# A minibinder against the Salibacterium DUF4367 domain-containing protein

A phenylalanine stands out from an acidic loop of the target, the DUF4367 domain-containing protein from Salibacterium. A 70-residue minibinder meets this ring with helices 1 and 3, and also reaches a serine-rich loop and a stretch of mixed charge. All structures and binding effects described here are computed, and none is a laboratory measurement.

Target sequence: MTKVTFFKWLTTAVLIGGIAMSVYFFSTPTFSHDYKQLTERVEVGLKYSNPDDETIYFQPYIENPNSSSDLTLTHGHNFIKMYVLDEHGNILEDSVTTNKNDNTTDGKLQTTLSPGEQEKNTDYYKINFPDNADRLQVTIEGEVEDEFGLDEIEEIIEVDVDYFNNI

Starting binder: QHHHHPMNPRDYHYLKQLILDFRDSEPGSRRRRELEQEIEELIDYYYPNSPRYREKIQRLRQYFERLKQQ

Modelled complex:
Amino acid sequence: MTKVTFFKWLTTAVLIGGIAMSVYFFSTPTFSHDYKQLTERVEVGLKYSNPDDETIYFQPYIENPNSSSDLTLTHGHNFIKMYVLDEHGNILEDSVTTNKNDNTTDGKLQTTLSPGEQEKNTDYYKINFPDNADRLQVTIEGEVEDEFGLDEIEEIIEVDVDYFNNI
Amino acid sequence: QHHHHPMNPRDYHYLKQLILDFRDSEPGSRRRRELEQEIEELIDYYYPNSPRYREKIQRLRQYFERLKQQ
């Protein structure tokens, strides 16, 4: 192998790697912000993209808030759902879209979360807040178990849309 | 003491953590006795004033009582 041929292969590999990295970062939303709220059994979190943009991307997750105890979570595929509500509590149906096709897979998933570990929803959501949006509703369905017992989670949290508006 | 408040999620998780600290404490230690006293005081404080957490507090108490008998 000549020095010129080796240099050409090396240059080609760097270009391919650079293109692949660029496609990856361009295709994936950047979740640079985080919101968390402690609930009765879990912390409910939302990672989200730049709130100055017209479209904000949300990745909801559950976190184990315990410092020294594992939490076993049993849940469906898309167990965290998001809705935009007006001031009267009506769902603004066209405001939220998922990144992928939702499916109705009936299988339950079971995950044991160490302290501070997170379980993300399978899909992330794209949200455009219309002018009459009042709050973001997040619903969680599943079961949690630790040394203190088993409970069904049917949590609803609501965040004022103004939290995401910087002005 | 004239301002009772019902248990909220932070209070519940704090009490849960105290019970786990008791579990991990050395038997016969001063820390274990202090944890025991604080846990009992918090259960007595919250149980009558926290109807939404009544069942959860009972389960915390049951687990704590099992730990004390080890």
């Amino acid at each position: 192998m000549t020095k010129v041929t080796f240099f050409k292969w090396l240059t080609t590999a760097v270009l391919i790697g650079g293109i692949a990295m660029s496609v990856y970062f361009f295709s994936t939303p950047t979740f640079s912000h985080d919101y968390k709220q402690l609930t009765e059994r879990v912390e409910v979190g939302l990672k989200y993209s730049n709130p100055d943009d017209e479209t904000i991307y949300f990745q909801p997750y559950i976190e184990n808030p315990n410092s020294s105890s594992d939490l076993t979570l049993t849940h469906g595929h898309n167990f965290i759902k998001m809705y935009v509500l007006d001031e009267h509590g009506n769902i603004l149906e066209d405001s939220v879209t998922t990144n992928k096709n939702d499916n109705t897979t009936d299988g339950k998933l079971q995950t044991t979360l160490s302290p501070g570990e997170q379980e993300k929803n399978t899909d992330y959501y794209k949200i455009n807040f219309p002018d009459n949006a009042d709050r973001l509703q997040v619903t969680i369905e599943g079961e949690v178990e630790d040394e203190f017992g088993l409970d069904e989670i049917e949590e609803i949290i609501e965040v004022d849309v103004d939290y995401f508006n910087n002005i | 003491q004239h301002h009772h408040h019902p248990m909220n999620p932070r209070d519940y998780h704090y009490l849960k953590q105290l019970i786990l600290d008791f579990r991990d404490s050395e038997p016969g230690s001063r820390r274990r006795r202090e944890l025991e006293q604080e846990i009992e005081e918090l259960i007595d404080y919250y149980y009558p004033n926290s109807p939404r957490y009544r069942e959860k507090i009972q389960r915390l108490r049951q687990y704590f009582e099992r730990l004390k008998q080890q």

Substitutions are made in the binder. Each design is built on and compared with the working design, meaning the best one so far.

## Helix 1 at the serine loop and target residues 38–41

Q17N, in helix 1, is predicted to stabilize the complex and enters the working design. Glutamine hydrogen-bonds to target S67 and S68, whereas the shorter asparagine bonds to S67 and rests against it. Binder R23 gains a hydrogen bond to S68, so the pair may share this polar loop more effectively.

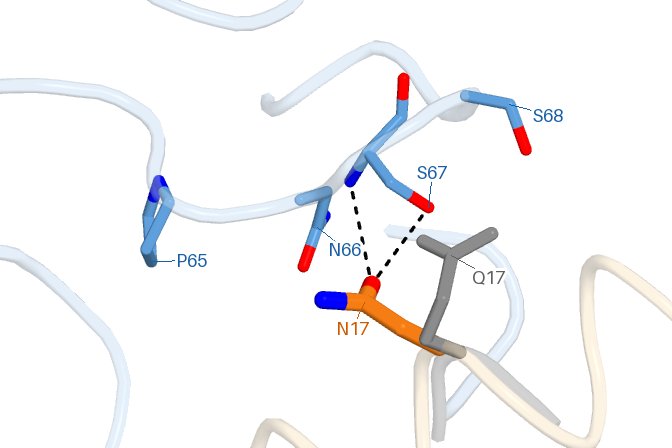
Q17N beside target P65 to S68, with the old side chain gray, the new one orange and target residues blue. Dashes in these pictures mark polar contacts in a single prediction; a bond that most other predictions lack is treated as absent in the text.

With H13Y, also in helix 1, predicted affinity is lower. Tyrosine keeps histidine's contacts with target L38, R41 and P65, but the backbone hydrogen bonds move from T39 and E40 to E40 and R41. Binder K56 also switches its salt bridge from target E40 to D151, suggesting that the longer side chain disturbs the local arrangement.

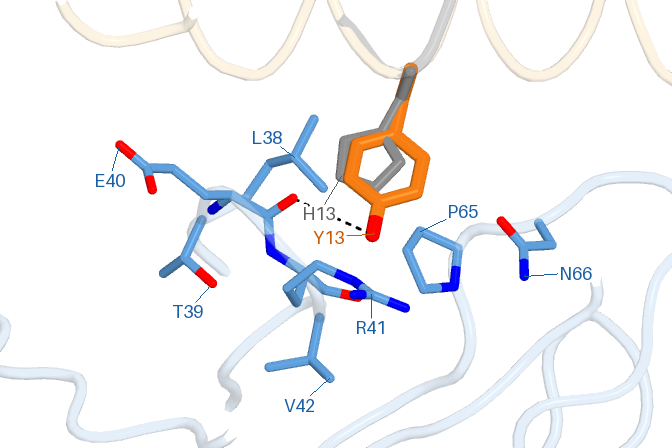
H13Y among target L38 to V42, P65 and N66.

## Around target E147 and F148

Together, R23N, K56R and Y63F weaken the modelled interaction. In helix 3, R56 keeps the salt bridge to target E40, and F63 still lies against target E147 and F148. In helix 1, N23 gives up arginine's bonds to target S68 and E147, a plausible cause that this combination does not isolate.

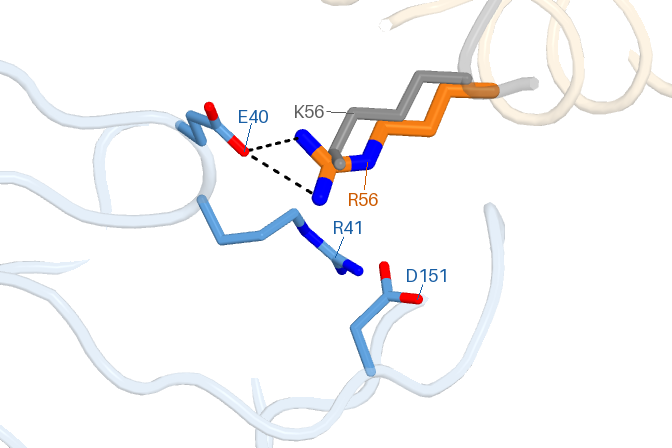
K56R near target E40, R41 and D151.

Y63R alone is predicted to be beneficial and is carried forward. Arginine still touches target F148 and turns simple contact with E147 into a salt bridge, which probably suits the acidic loop. Binder L20 also reaches E147, and binder R59 gains a hydrogen bond to the backbone of target L150.

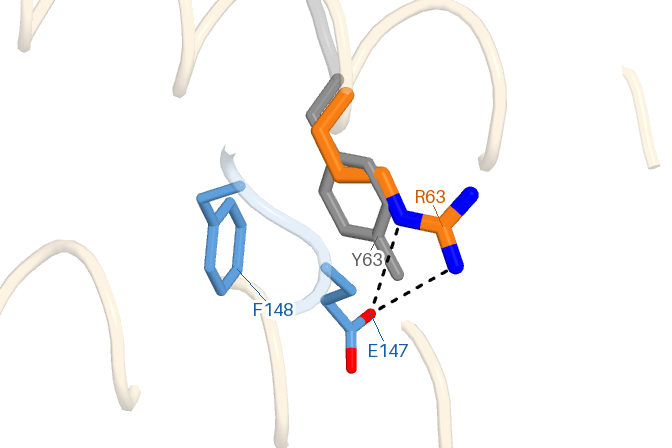
Y63R beside target E147 and F148.

Combining R23Y, K56N and R63M makes predicted affinity far lower. All three remove positive charges that pair with target E40 or E147, which may explain the loss. The binder cannot be placed reliably, so the new contacts are unknown.

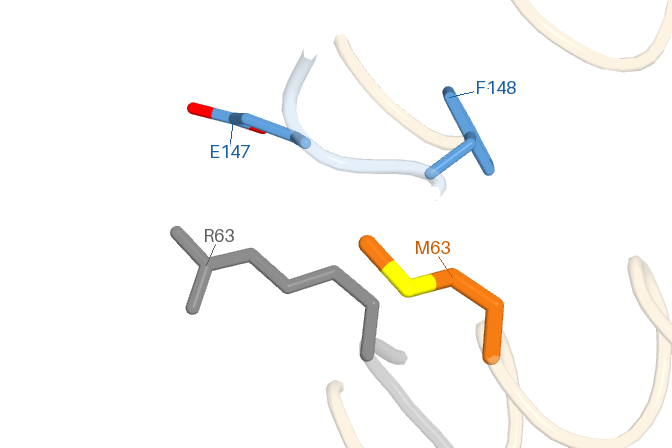
R63M with target E147 and F148.

K16R, in helix 1, is predicted to destabilize the complex strongly. Like lysine, arginine hydrogen-bonds to target N66, pairs with D146, touches F148 and sits near the positive R41. Binder K56 loses its contact with R41, but the contacts hardly explain so large an effect.

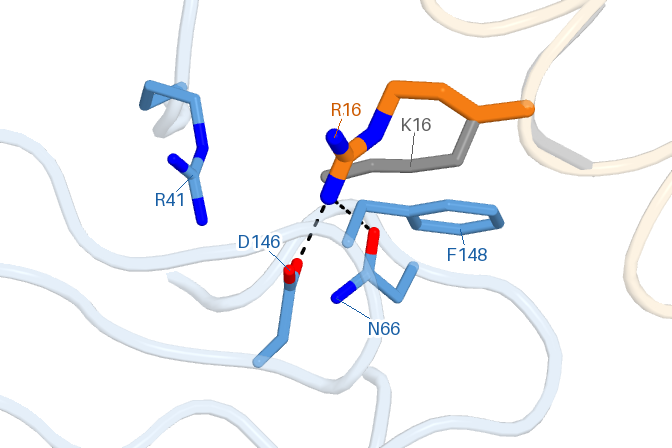
K16R among target R41, N66, D146 and F148.

## Opposite ends of the helix 1 interface

P9A is predicted to be neutral, and the working design keeps proline. Alanine touches target L38 and T39 just as proline does, so the ring appears dispensable.

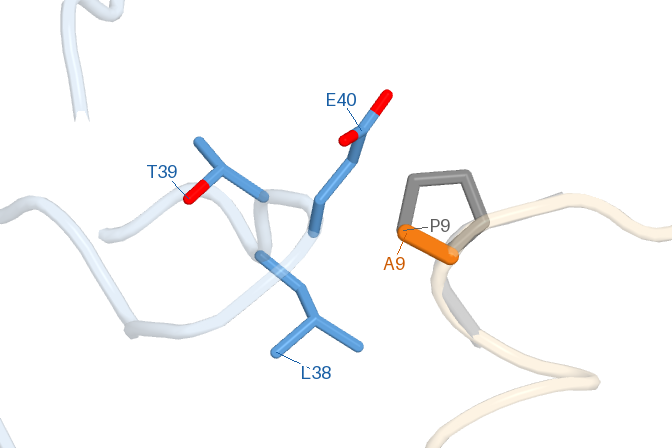
P9A beside target L38, T39 and E40.

With R23E, the modelled interaction gets much weaker. Hydrogen bonds to target S68 vanish, and the salt bridge to E147 gives way to neighbouring negative charges. Repulsion probably compounds the lost bonds, consistent with the predicted losses in both combinations that remove binder R23.

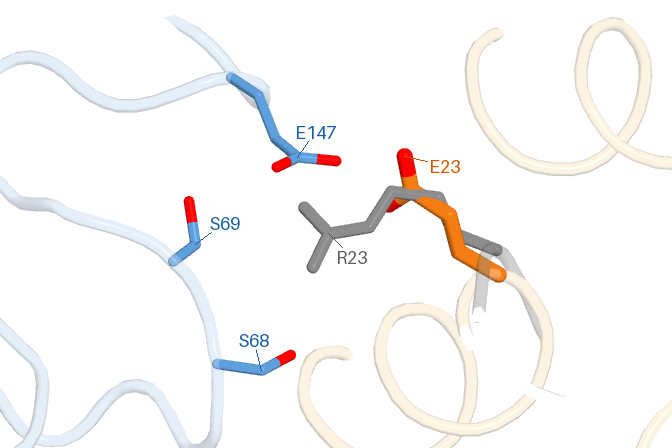
R23E near target S68, S69 and E147.

P9F lowers predicted affinity sharply. Phenylalanine retains the contacts with target L38 and T39 and adds E40. Since proline and alanine are interchangeable here, the aromatic ring may simply be too large: touching more of the target need not mean fitting it better.

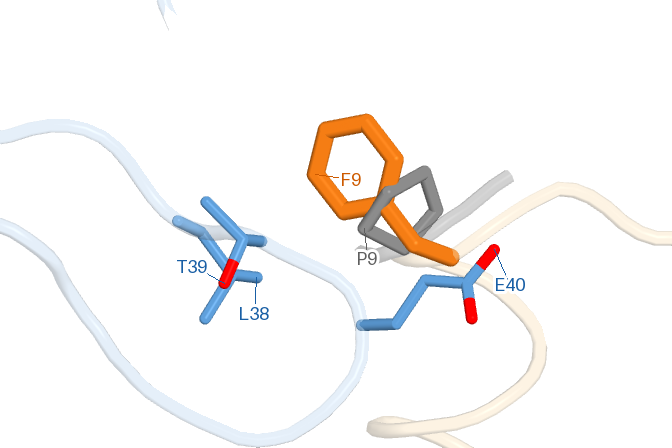
P9F beside target L38, T39 and E40.

## Between the serine loop and target F148

The design with I19Y, L20Y and R59S has a far weaker modelled interaction. Beforehand, binder I19 and L20 in helix 1 cover target F148, while R59 in helix 3 pairs with target D151. Crowding and a lost salt bridge are both possible, but there is no trustworthy placement of the new binder to examine.

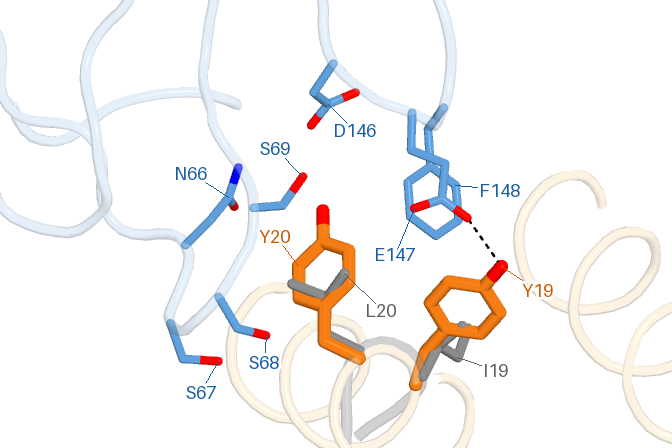
I19Y and L20Y with target N66 to S69 and D146 to F148.

On its own, L20F is predicted to be strongly deleterious. Phenylalanine keeps leucine's contacts with target S69, E147 and F148 and adds N66, while binder D24 loses a hydrogen bond to target S68. A rigid ring may fit poorly between the two loops.

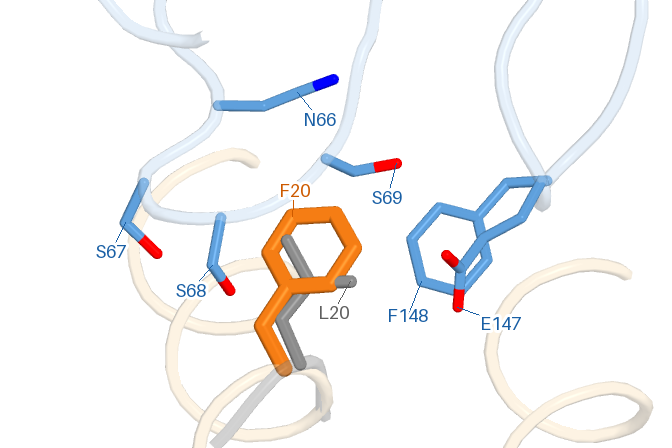
L20F with target N66 to S69, E147 and F148.

L20Q leaves predicted affinity about the same and is not adopted. Glutamine still touches target F148 and hydrogen-bonds to the backbones and side chains of S67, S68 and S69. Binder R23 trades its bond to the S68 backbone for one to S69. The new bonds may only repay the cost of taking a polar amide out of water.

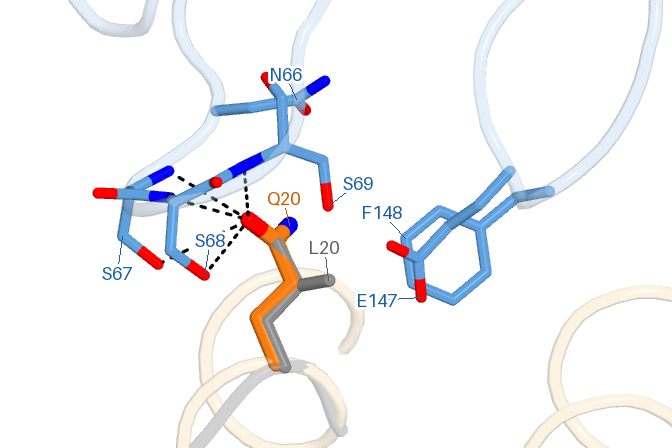
L20Q with target N66 to S69, E147 and F148.

## Helix 3 and the start of helix 1

P9A, L60A and R63Y together strengthen the modelled interaction, and all three join the working design. A9 keeps its contacts with target L38 and T39, and A60 in helix 3 still touches target F148. The restored Y63 lies against E147 and F148 without the salt bridge, and binder L20 loses contact with E147. A smaller residue 60 might leave room for the aromatic rings to settle, but L60A is never tested alone.

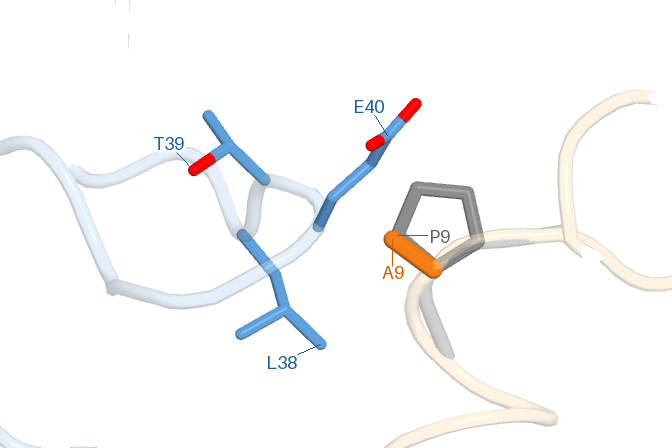
P9A next to target L38, T39 and E40.

Y12W, R59L and Y63R are jointly predicted to destabilize the complex severely. Residue 12 in helix 1 only grazes the target, before and after. R63 regains its salt bridge to target E147, but L59 cannot pair with target D151, which binder K56 now engages. Binder A60 also loses contact with target F148. Losing R59 may matter, though its share cannot be separated out.

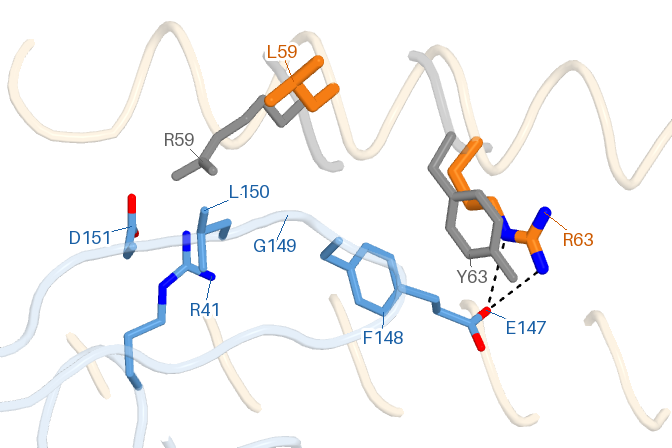
R59L and Y63R near target R41 and E147 to D151.

## Helix 1 facing target R41 and N66

With H13V, K16R and P48R, the modelled interaction is essentially unchanged, and the working design stays as it is. V13 loses histidine's hydrogen bonds to the backbone of target T39 and E40. R16 leaves target N66 and D146 and bonds to the E40 backbone instead. Binder loop residue 48 makes no lasting target contact in either form.

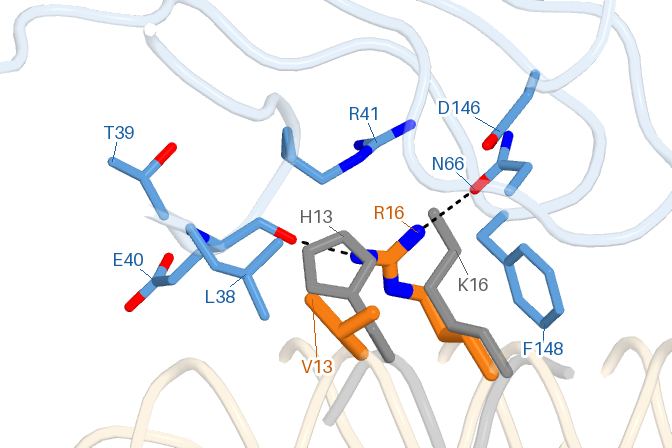
H13V and K16R with target L38 to R41, N66, D146 and F148.

K16R alone, now on the A60 working design, lowers predicted affinity. Arginine again keeps lysine's contacts with target N66, D146 and F148, so these give no explanation. Its broader charged group may be harder to accommodate while binder H13 is present.

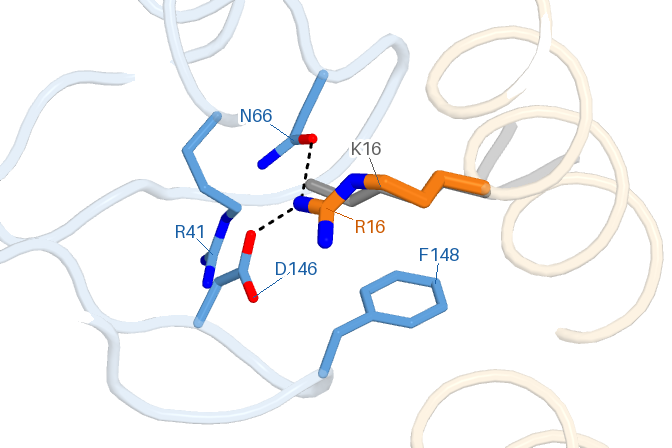
K16R among target R41, N66, D146 and F148.

H13V alone is predicted to be deleterious. Valine touches target L38 and P65 but loses the backbone hydrogen bonds and the packing against E40 and R41. H13V and K16R thus each carry a predicted cost that disappears when they are combined with P48R. Perhaps valine frees the E40 backbone for arginine, although R48 could also contribute.

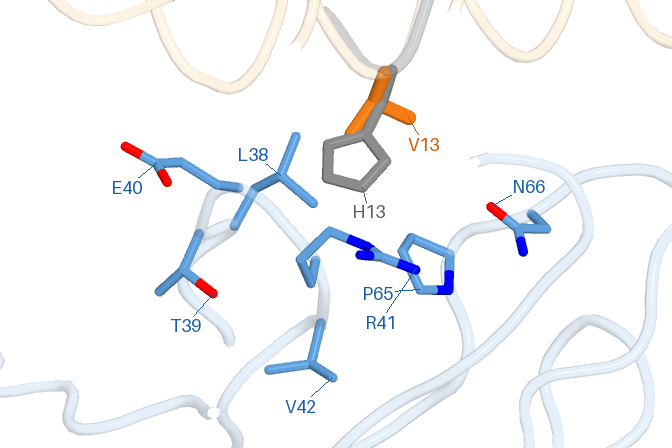
H13V among target L38 to V42, P65 and N66.

## The flanks of helix 1

D21A has no appreciable effect on predicted affinity and is not retained. Neither side chain makes a persistent contact with the target, which probably explains the tolerance.

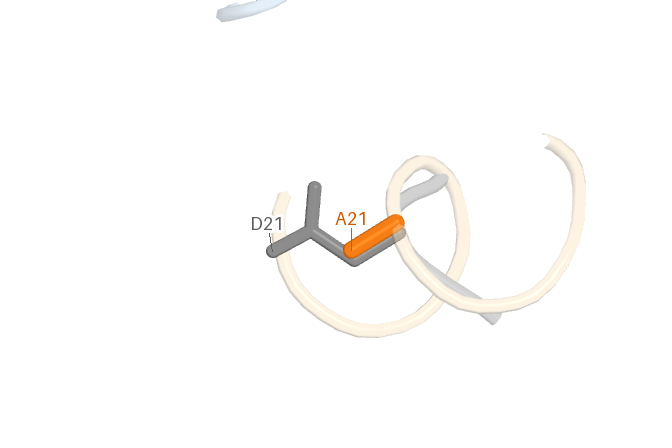
D21A, with no target residue near enough to be drawn.

Y12L makes the modelled interaction far weaker. Tyrosine only brushes target E40, R41 and F148, and leucine brushes just E40. However, binder K16 loses its hydrogen bond to target N66 and its salt bridge to D146, suggesting that the tyrosine helps hold the lysine in place.

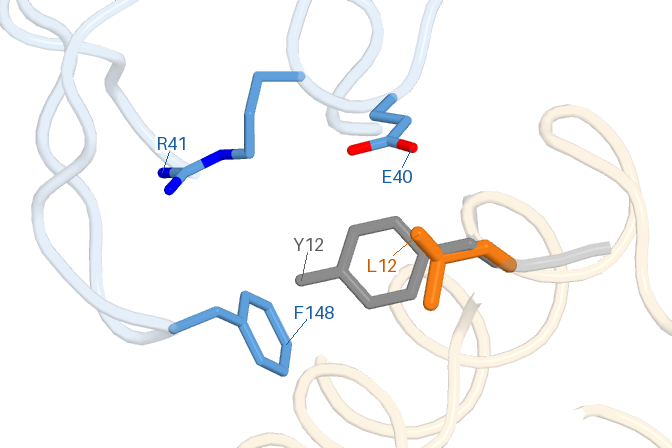
Y12L near target E40, R41 and F148.

## The whole interface

The best design overall comes from the P9A, L60A and R63Y combination, and differs from the start by P9A, Q17N and L60A. Its predicted affinity is far higher than the starting binder's, and its interface is modelled with confidence.

Final binder: QHHHHPMNARDYHYLKNLILDFRDSEPGSRRRRELEQEIEELIDYYYPNSPRYREKIQRARQYFERLKQQ

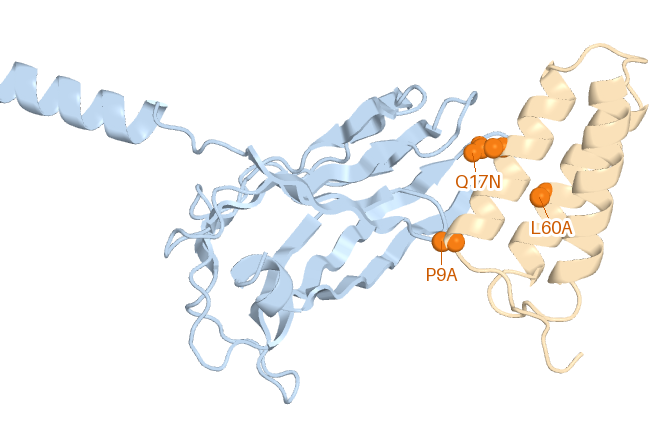
The final complex, with the target pale blue, the binder pale orange and side chains that differ from the start as orange spheres.

The predictions favor a binder that surrounds target F148 with nonpolar surface, here from I19, L20, A60, Y63 and the stem of K16. Around this patch they favor positive side chains: binder K16 for target D146, R23 for target E147, R52 and K56 for target E40, and R59 for target D151. Binder position 63 may depend on its surroundings, since arginine is preferred alongside L60, while the best design pairs tyrosine with A60.

Along helix 1, the predictions favor a small residue at 9, histidine at 13 to bond with the target backbone, asparagine at 17 for the serine loop, and leucine or glutamine at 20. They also favor keeping Y12, despite its slight direct contact. They argue against phenylalanine at 9 or 20, a lone change to arginine at 16, a negative charge at 23, and combinations that strip positive charges from the interface.